# Substitutions in a nanobody designed against a staphylococcal PqqD family protein

The starting design was a 116-residue nanobody (VHH) modelled against a PqqD family protein from Staphylococcus. All structures and outcomes described here were computed, not measured.

Target sequence: MTLKKNLFVKYRTLNESGFLIKNNQAYQIDEVGILIWENIDGINNEEDIINIVSAKFNKEKKDIESDVKEFIKELYKNKLIE

Starting nanobody: QVQLVESGGGLVRTGGSLRLSCAASGSPYRIYEAKWYRQAPGLQREWIATIDRFDDKKYASSVEGRFTGSRENEETVYLYLNNLEPEDTAVYYCEVKLGWFAPPYWGQGTQVTVSS

Predicted starting complex, target first:
């Protein structure tokens, strides 16, 4: 199942911090969150995202996968992804 | 509904050691990131350590080599203070993020006093 951004969510940066903006509500994301968001493109699935994070931060999948899964769950919960 | 409790402060002599603890309770989420700060009387609050979501650690130069952060579990982090000096006297605070989108939480602080 591929992941797709909500079309009405905007991404902004301020002082090296990233923000997802929906209906004037701001959701701050860190470097890891930014990478994940950049790779939610309607093509990648959750495992693809885990592989990307693992490679970018030089961490084994087992050490990061629960954190990535929780982020995707939070994105869905807040309707930031479809 | 989240309570963040720092503990482990106290009075020690120069050269002594303490272990500070920062524990979250009532949260459905784990500690994603913990930062330690300290504030001496009359001074600005100073960042001293970060334990990030991947358990990587960074330290301010004033404490590097003497202080060590660690994660005990999803709800608790420690800061080990070694080779303490009088200038380490301060109230120590932890700031934690308990979810990807939760605001940071702060404790009330724990006093560390280092005597000559």
């Amino acid at each position: 199942m591929t992941l797709k951004k909500n079309l009405f969510v905007k991404y902004r940066t301020l002082n090296e911090s990233g923000f997802l903006i929906k209906n004037n509500q701001a959701y701050q994301i860190d470097e890891v969150g930014i990478l994940i968001w950049e790779n939610i493109d309607g093509i990648n699935n959750e495992e693809d995202i885990i592989n990307i994070v693992s490679a970018k931060f030089n961490k084994e999948k087992k050490d990061i996968e629960s954190d990535v899964k929780e982020f995707i769950k939070e994105l869905y919960k807040n309707k930031l992804i479809e | 509904q989240v309570q963040l409790v720092e503990s482990g402060g106290g009075l020690v002599r120069t050269g002594g050691s303490l272990r500070l603890s920062c524990a979250a309770s009532g949260s459905p989420y784990r500690i994603y990131e913990a930062k330690w700060y300290r504030q001496a009387p009359g001074l600005q609050r100073e960042w001293i350590a970060t334990i990030d979501r991947f358990d990587d650690k960074k330290y301010a130069s004033s404490v590097e080599g003497r202080f060590t952060g660690s994660r005990e579990n999803e709800e608790t982090v420690y800061l080990y203070l070694n080779n303490l000096e009088p200038e380490d006297t301060a109230v120590y605070y932890c700031e934690v993020k308990l979810g990807w989108f939760a605001p940071p939480y702060w404790g009330q602080g724990t006093q560390v006093t280092v005597s000559s």

Residues are numbered sequentially along each chain, without an antibody numbering scheme. All substitutions were in the nanobody, and each mutant was built on and compared with the best design so far, the incumbent.

The nanobody initially met a largely helical, acidic surface with all three binding loops (CDRs). In CDR1, R30 and Y32 touched target D67. In CDR2, R53 formed salt bridges with target D30 and D67, D56 paired with target K59, and F54 lay on a hydrophobic patch around target V32 and F57. In CDR3, W100 and F101 covered the region around target F71.

## Mutant 1: R53H

Nanobody R53 paired with target D30 and D67 and rested against V32. With histidine there, the design ranked lower and was set aside. No reliable pose emerged, but a shorter, mostly neutral side chain would probably struggle to bridge two carboxylates.

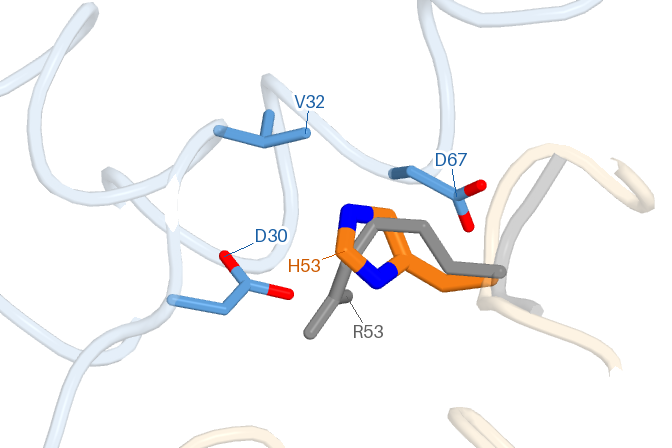
R53H beside target D30, V32 and D67, with the old side chain in gray, the new one in orange and target residues in blue. Dashes in these pictures mark polar contacts in a single prediction; the text counts only contacts that most of the models share.

## Mutant 2: D56V

Valine replaced CDR2 D56, the salt-bridge partner of target K59. Predicted binding was essentially unchanged, and the starting design remained the incumbent. V56 made no persistent contact, while nanobody F54 gained a backbone hydrogen bond to target K59, which may have offset the lost charge pair.

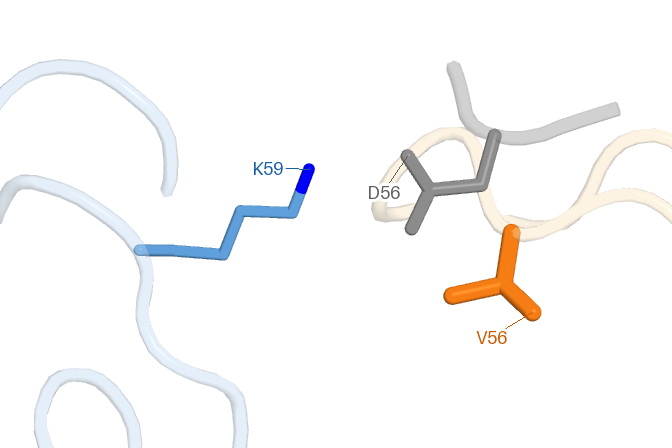
D56V shown with target K59.

## Mutant 3: R30L and Y32W

Both CDR1 residues touched target D67, R30 through a salt bridge and Y32 through packing. The double mutant was predicted to bind more weakly and was not kept. Its placement was uncertain. Losing a positive charge beside an acidic helix was a plausible cause, although the bulkier tryptophan could also have contributed.

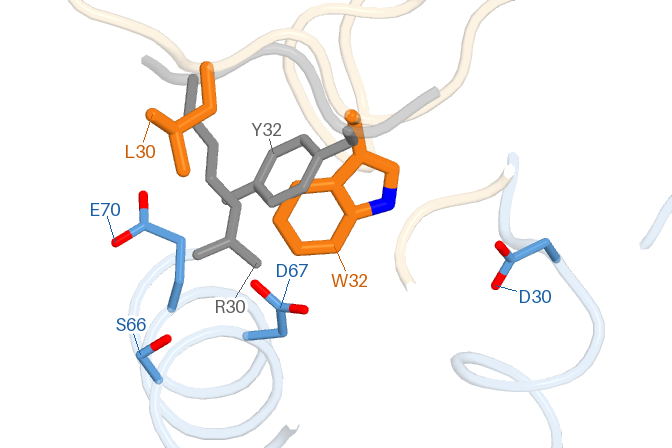
R30L and Y32W near target D30, S66, D67 and E70.

## Mutant 4: W100N and P104S

In CDR3, W100 lay against target V32, G33, D67, E70 and F71 and hydrogen-bonded to the D67 backbone, whereas P104 had no lasting contact. Together the substitutions were predicted to stabilize the complex, and both were carried forward.

N100 touched target F71 and E74 and hydrogen-bonded to the latter, and S104 bonded to target Q28 through both backbone and side chain. These polar contacts may have outweighed the loss of the large ring, though neither substitution could be credited alone. Nanobody E33 also settled against target D30, and both it and nanobody D52 now sat near the like-charged target E31.

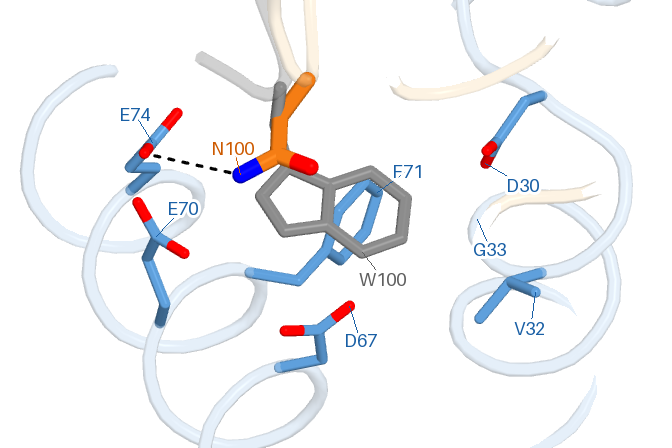
W100N among target V32, D67, E70, F71 and E74.

## Mutant 5: K58R

In the incumbent, CDR2 K58 formed a salt bridge with target E31. The predicted effect of arginine was positive, and this mutant became the incumbent. R58 kept the same partner, so the contacts alone did not explain the gain. Its guanidinium group may have met the carboxylate with better geometry.

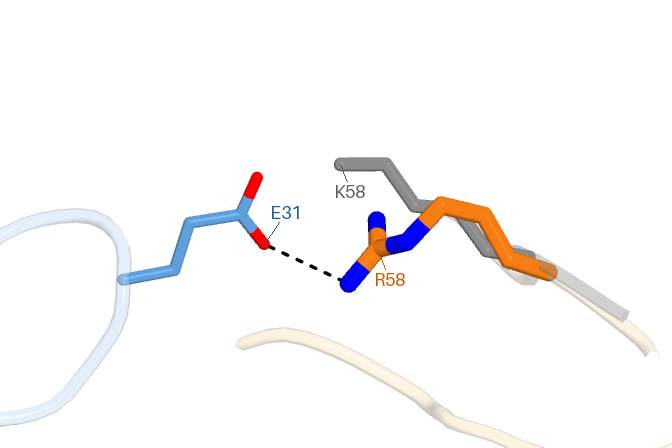
K58R shown with target E31.

## Mutant 6: R30S, F54W and R58P

Nanobody R30 and R58 paired with target D67 and E31, respectively, and F54 nestled among target V32, V53, F57, K59, I64 and D67. The triple mutant ranked far lower and was discarded. It could not be placed reliably. Removal of two salt bridges, crowding by a larger ring and backbone strain from proline were all possible causes.

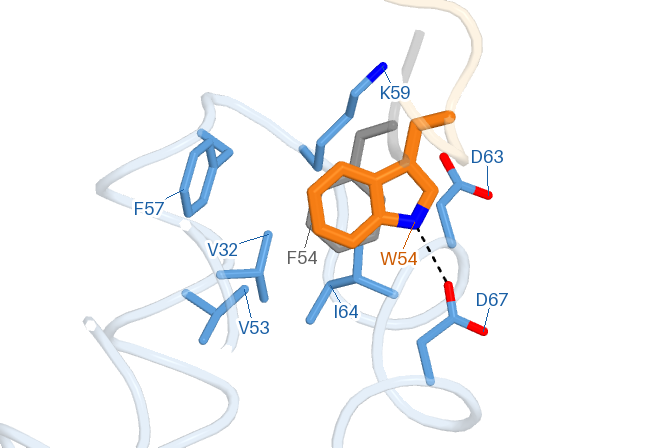
F54W among target V32, V53, F57, K59 and I64.

## Mutant 7: N100Y

Tyrosine replaced nanobody N100, which touched target F71 and hydrogen-bonded to E74. The substitution was predicted to destabilize the complex, so asparagine stayed. Y100 hydrogen-bonded to target D67 and E70 and still touched F71 and E74, but lacked the bond to E74. Nearby, nanobody Y32 and R53 gained contacts with target D30 as E33 lost its own. The ring may have shifted the nanobody into a less favorable position despite its added contacts.

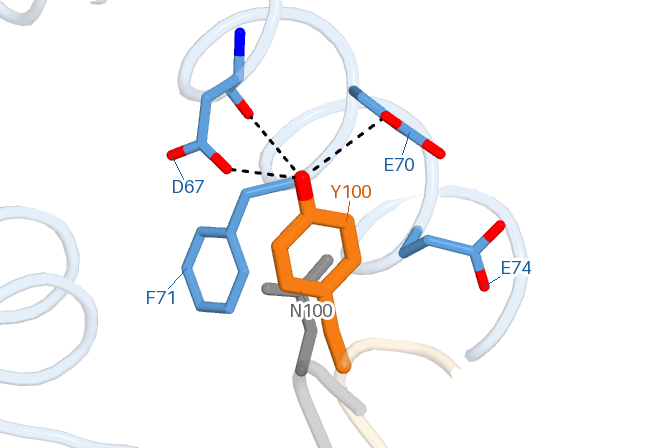
N100Y beside target D67, E70, F71 and E74.

## Mutant 8: Y32R

CDR1 Y32 only grazed target D30 and E70 in the incumbent. The arginine mutant was predicted to bind much more weakly and was dropped. R32 formed a salt bridge with target D30, but nanobody R58 lost its bridge to target E31, and nanobody E33 moved away from both acids. The new charge pair apparently came at the expense of the surrounding arrangement.

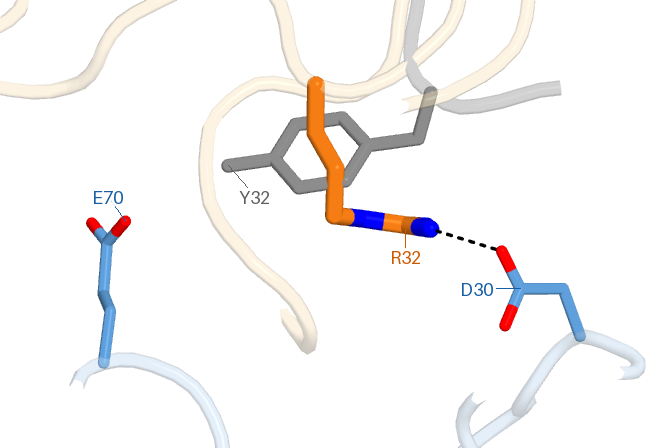
Y32R shown with target D30 and E70.

## Mutant 9: F54E and F101D

Nanobody F54 occupied the patch around target V32 and F57, while F101 contacted target Y27, I29, F71, E74, L75 and L80 and shared a backbone hydrogen bond with Q28. The predicted effect was strongly negative, and the incumbent stood. No dependable pose was found. Carboxylates would be costly to bury in hydrophobic sites and were probably also repelled by the acidic surroundings.

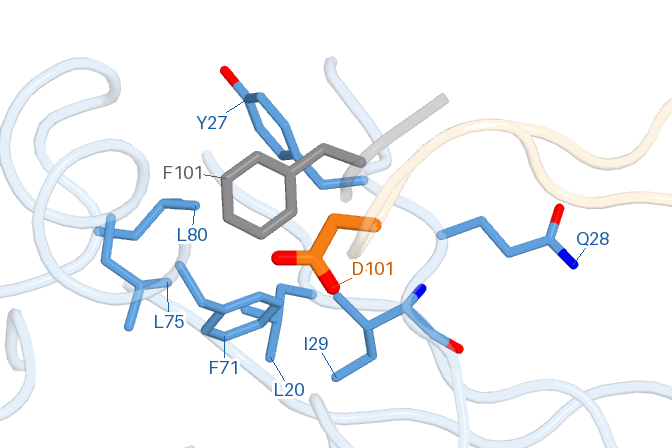
F101D, laid onto the earlier design's pose, among target Y27, I29, F71, L75 and L80.

## Mutant 10: F101H and A102P

In CDR3, F101 filled the site between target Y27 and F71, and A102 brushed target Q28. This pair ranked far below the incumbent and was not retained. The binding geometry was unresolved. Histidine may have been too polar for the site, or proline may have distorted the loop.

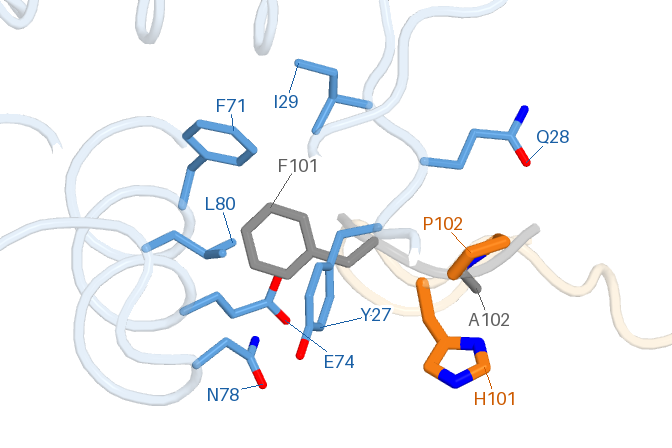
F101H and A102P near target Y27, Q28, F71 and E74.

## Mutant 11: F101W and A102S

The same nanobody residues, F101 against target Y27 and F71 and A102 at the edge of Q28, became tryptophan and serine. Much weaker binding was predicted, and neither was kept. The complex had no well-defined pose. The indole was perhaps too large for the site, although an effect of serine could not be excluded.

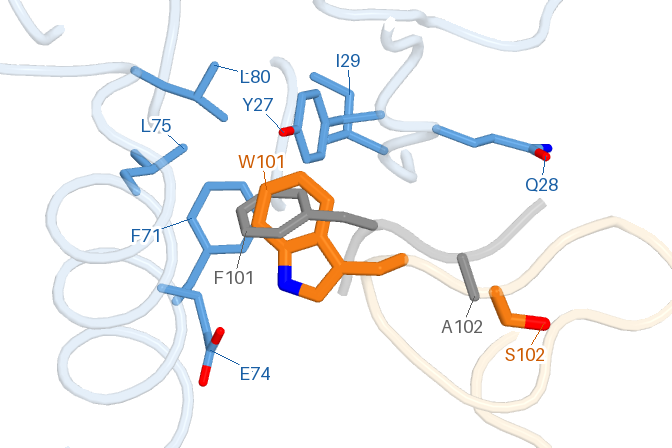
F101W and A102S near target Y27, Q28, F71 and L75.

## Mutant 12: Y32R, D56S and F101Y

Nanobody Y32 lightly touched target D30 and E70, D56 paired with target K59, and F101 lay against target F71 and its neighbors. The combination was predicted to destabilize the complex greatly and was rejected. New contacts could not be assigned. Y32R had already been very unfavorable alone, so the result said little about the other two substitutions.

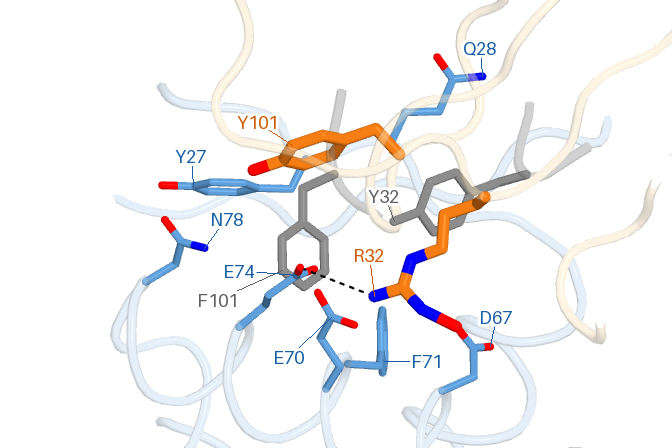
F101Y and Y32R with target Y27, D67, E70, F71 and E74.

## Mutant 13: R53H, N100K and F101Y

Nanobody R53 bridged target D30 and D67, N100 bonded to target E74, and F101 sat in the adjacent hydrophobic site. This mutant ranked far lower, leaving the incumbent in place. Its pose was unreliable. R53H had been unfavorable in the starting design, and a long lysine or a buried tyrosine hydroxyl may have added to the cost.

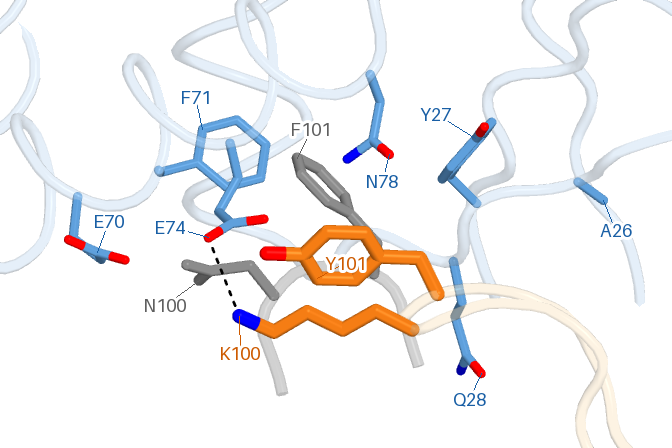
F101Y and N100K with target Y27, E70, F71 and E74.

## Mutant 14: N100M

Methionine took the place of nanobody N100, which contacted target F71 and E74. The predicted effect was large and negative, and asparagine was again retained. No clear pose was obtained. Methionine cannot donate a side-chain hydrogen bond, as asparagine, tyrosine and tryptophan can, which suggested that a donor mattered beside this acidic helix.

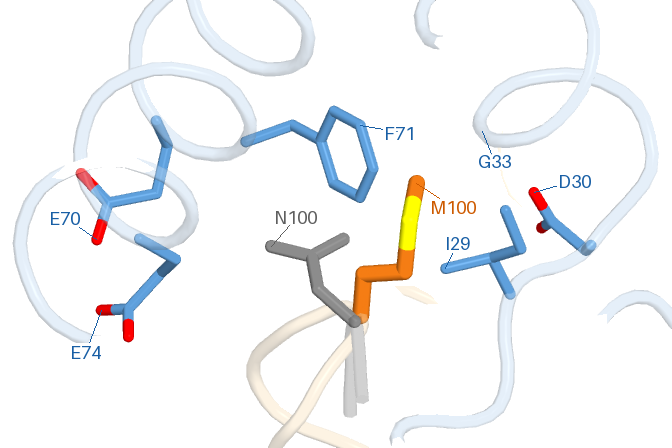
N100M near target I29, D30, E70, F71 and E74.

## Mutant 15: F54V and K97S

Nanobody F54 covered the patch around target V32 and F57, while CDR3 K97 ran along target I29 and D30 and hydrogen-bonded to the Q28 backbone. The mutant was predicted to bind far more weakly and was set aside. Its position on the target was uncertain. Both replacements were shorter, so either may have left a gap in the packing.

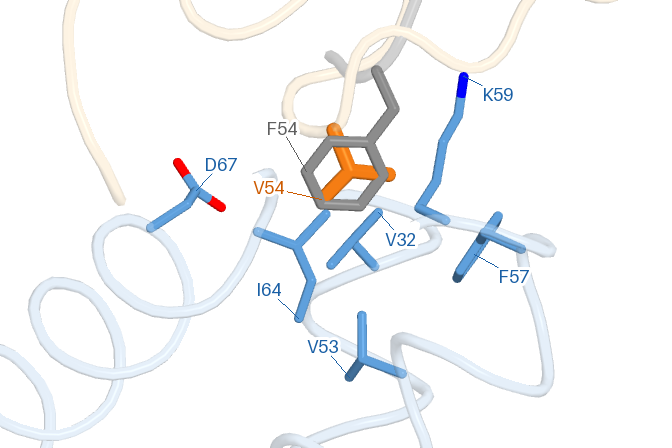
F54V among target V32, V53, F57 and I64.

## Mutant 16: D52N

CDR2 D52 held its negative charge close to target E31. With asparagine there, the design was predicted to bind much more tightly and became the incumbent.

N52 hydrogen-bonded to target E31 and rested against E31 and V32. An amide of almost the same size had probably turned a repulsion into an attraction. Nanobody E33 and K35 gained hydrogen bonds to the backbones of target E31 and E16, respectively. Nanobody D56, however, lost its bridge to target K59 and now lay near E31.

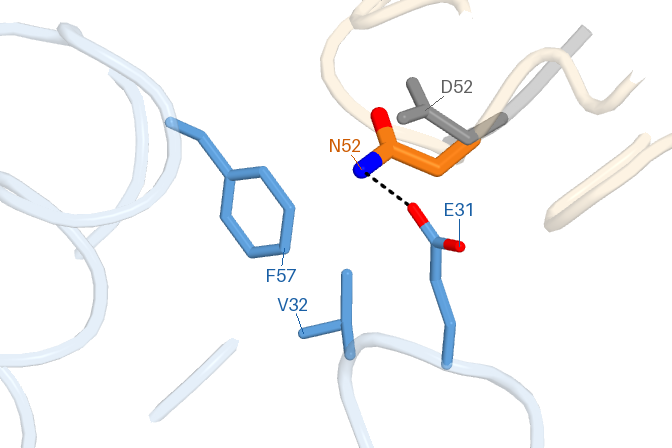
D52N beside target E31, V32 and F57.

## Mutant 17: D56V, K97M and F101L

Nanobody D56 touched target F57 near the like-charged E31, K97 lay along target Q28 to D30, and F101 filled the site around target F71. The triple mutant ranked higher, and all three substitutions were kept.

V56 still touched target F57, and M97 preserved the lysine's packing without its hydrogen bond. L101 retained target Y27, F71, E74 and L80 and added N78, but gave up I29, L75 and the backbone bond to Q28. Nanobody W47, in the framework, gained contact with target E16, and nanobody E95 hydrogen-bonded to target Q28. D56V, neutral earlier, may now have relieved a repulsion, but the individual contributions were not separated.

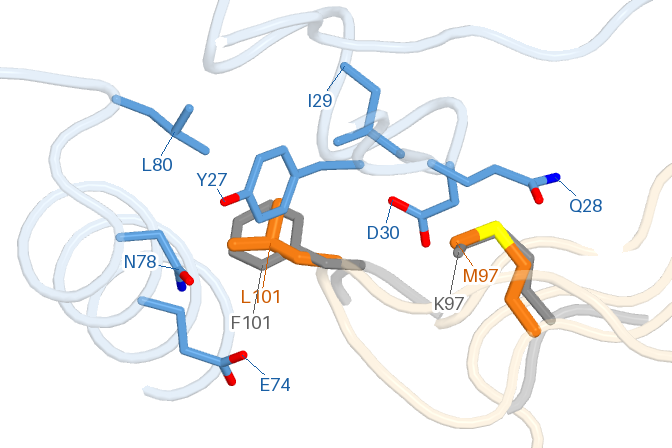
F101L and K97M with target Y27, Q28, I29, D30, E74, N78 and L80.

## The final design and the target's preferences

Mutant 17 was the best design overall, carrying D52N, D56V, K58R, K97M, W100N, F101L and P104S. It ranked far above the starting design, and its interface was predicted with confidence.

Final nanobody: QVQLVESGGGLVRTGGSLRLSCAASGSPYRIYEAKWYRQAPGLQREWIATINRFDVKRYASSVEGRFTGSRENEETVYLYLNNLEPEDTAVYYCEVMLGNLAPSYWGQGTQVTVSS

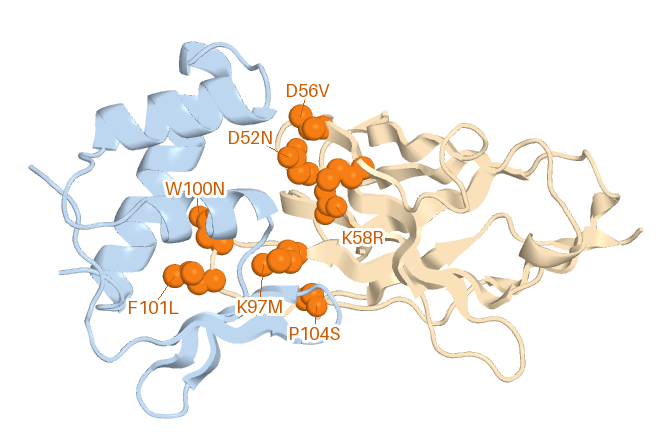
The whole final complex, with the target in pale blue, the nanobody in pale orange and side chains that differ from the start as orange spheres.

The predictions favored two hydrophobic anchors on the nanobody: phenylalanine at 54, against target V32, V53, F57 and I64, and leucine or phenylalanine at 101, against target Y27, F71 and L80. Mutants with acidic, more polar or larger residues at these positions, or valine at 54, ranked far lower, although each carried other substitutions too.

Around the anchors, the predictions favored arginines at nanobody 30, 53 and 58, facing target D67, D30 and E31, and small, neutral hydrogen-bonding residues at 52, 100 and 104, facing target E31, E74 and Q28. Nonpolar side chains were accommodated at nanobody 56 and 97. The clearest single gain came from replacing the acid at nanobody 52 with its amide. The predictions argued against aspartate there, histidine at 53, methionine or tyrosine at 100, and arginine at 32, where a new salt bridge came with the loss of an established one.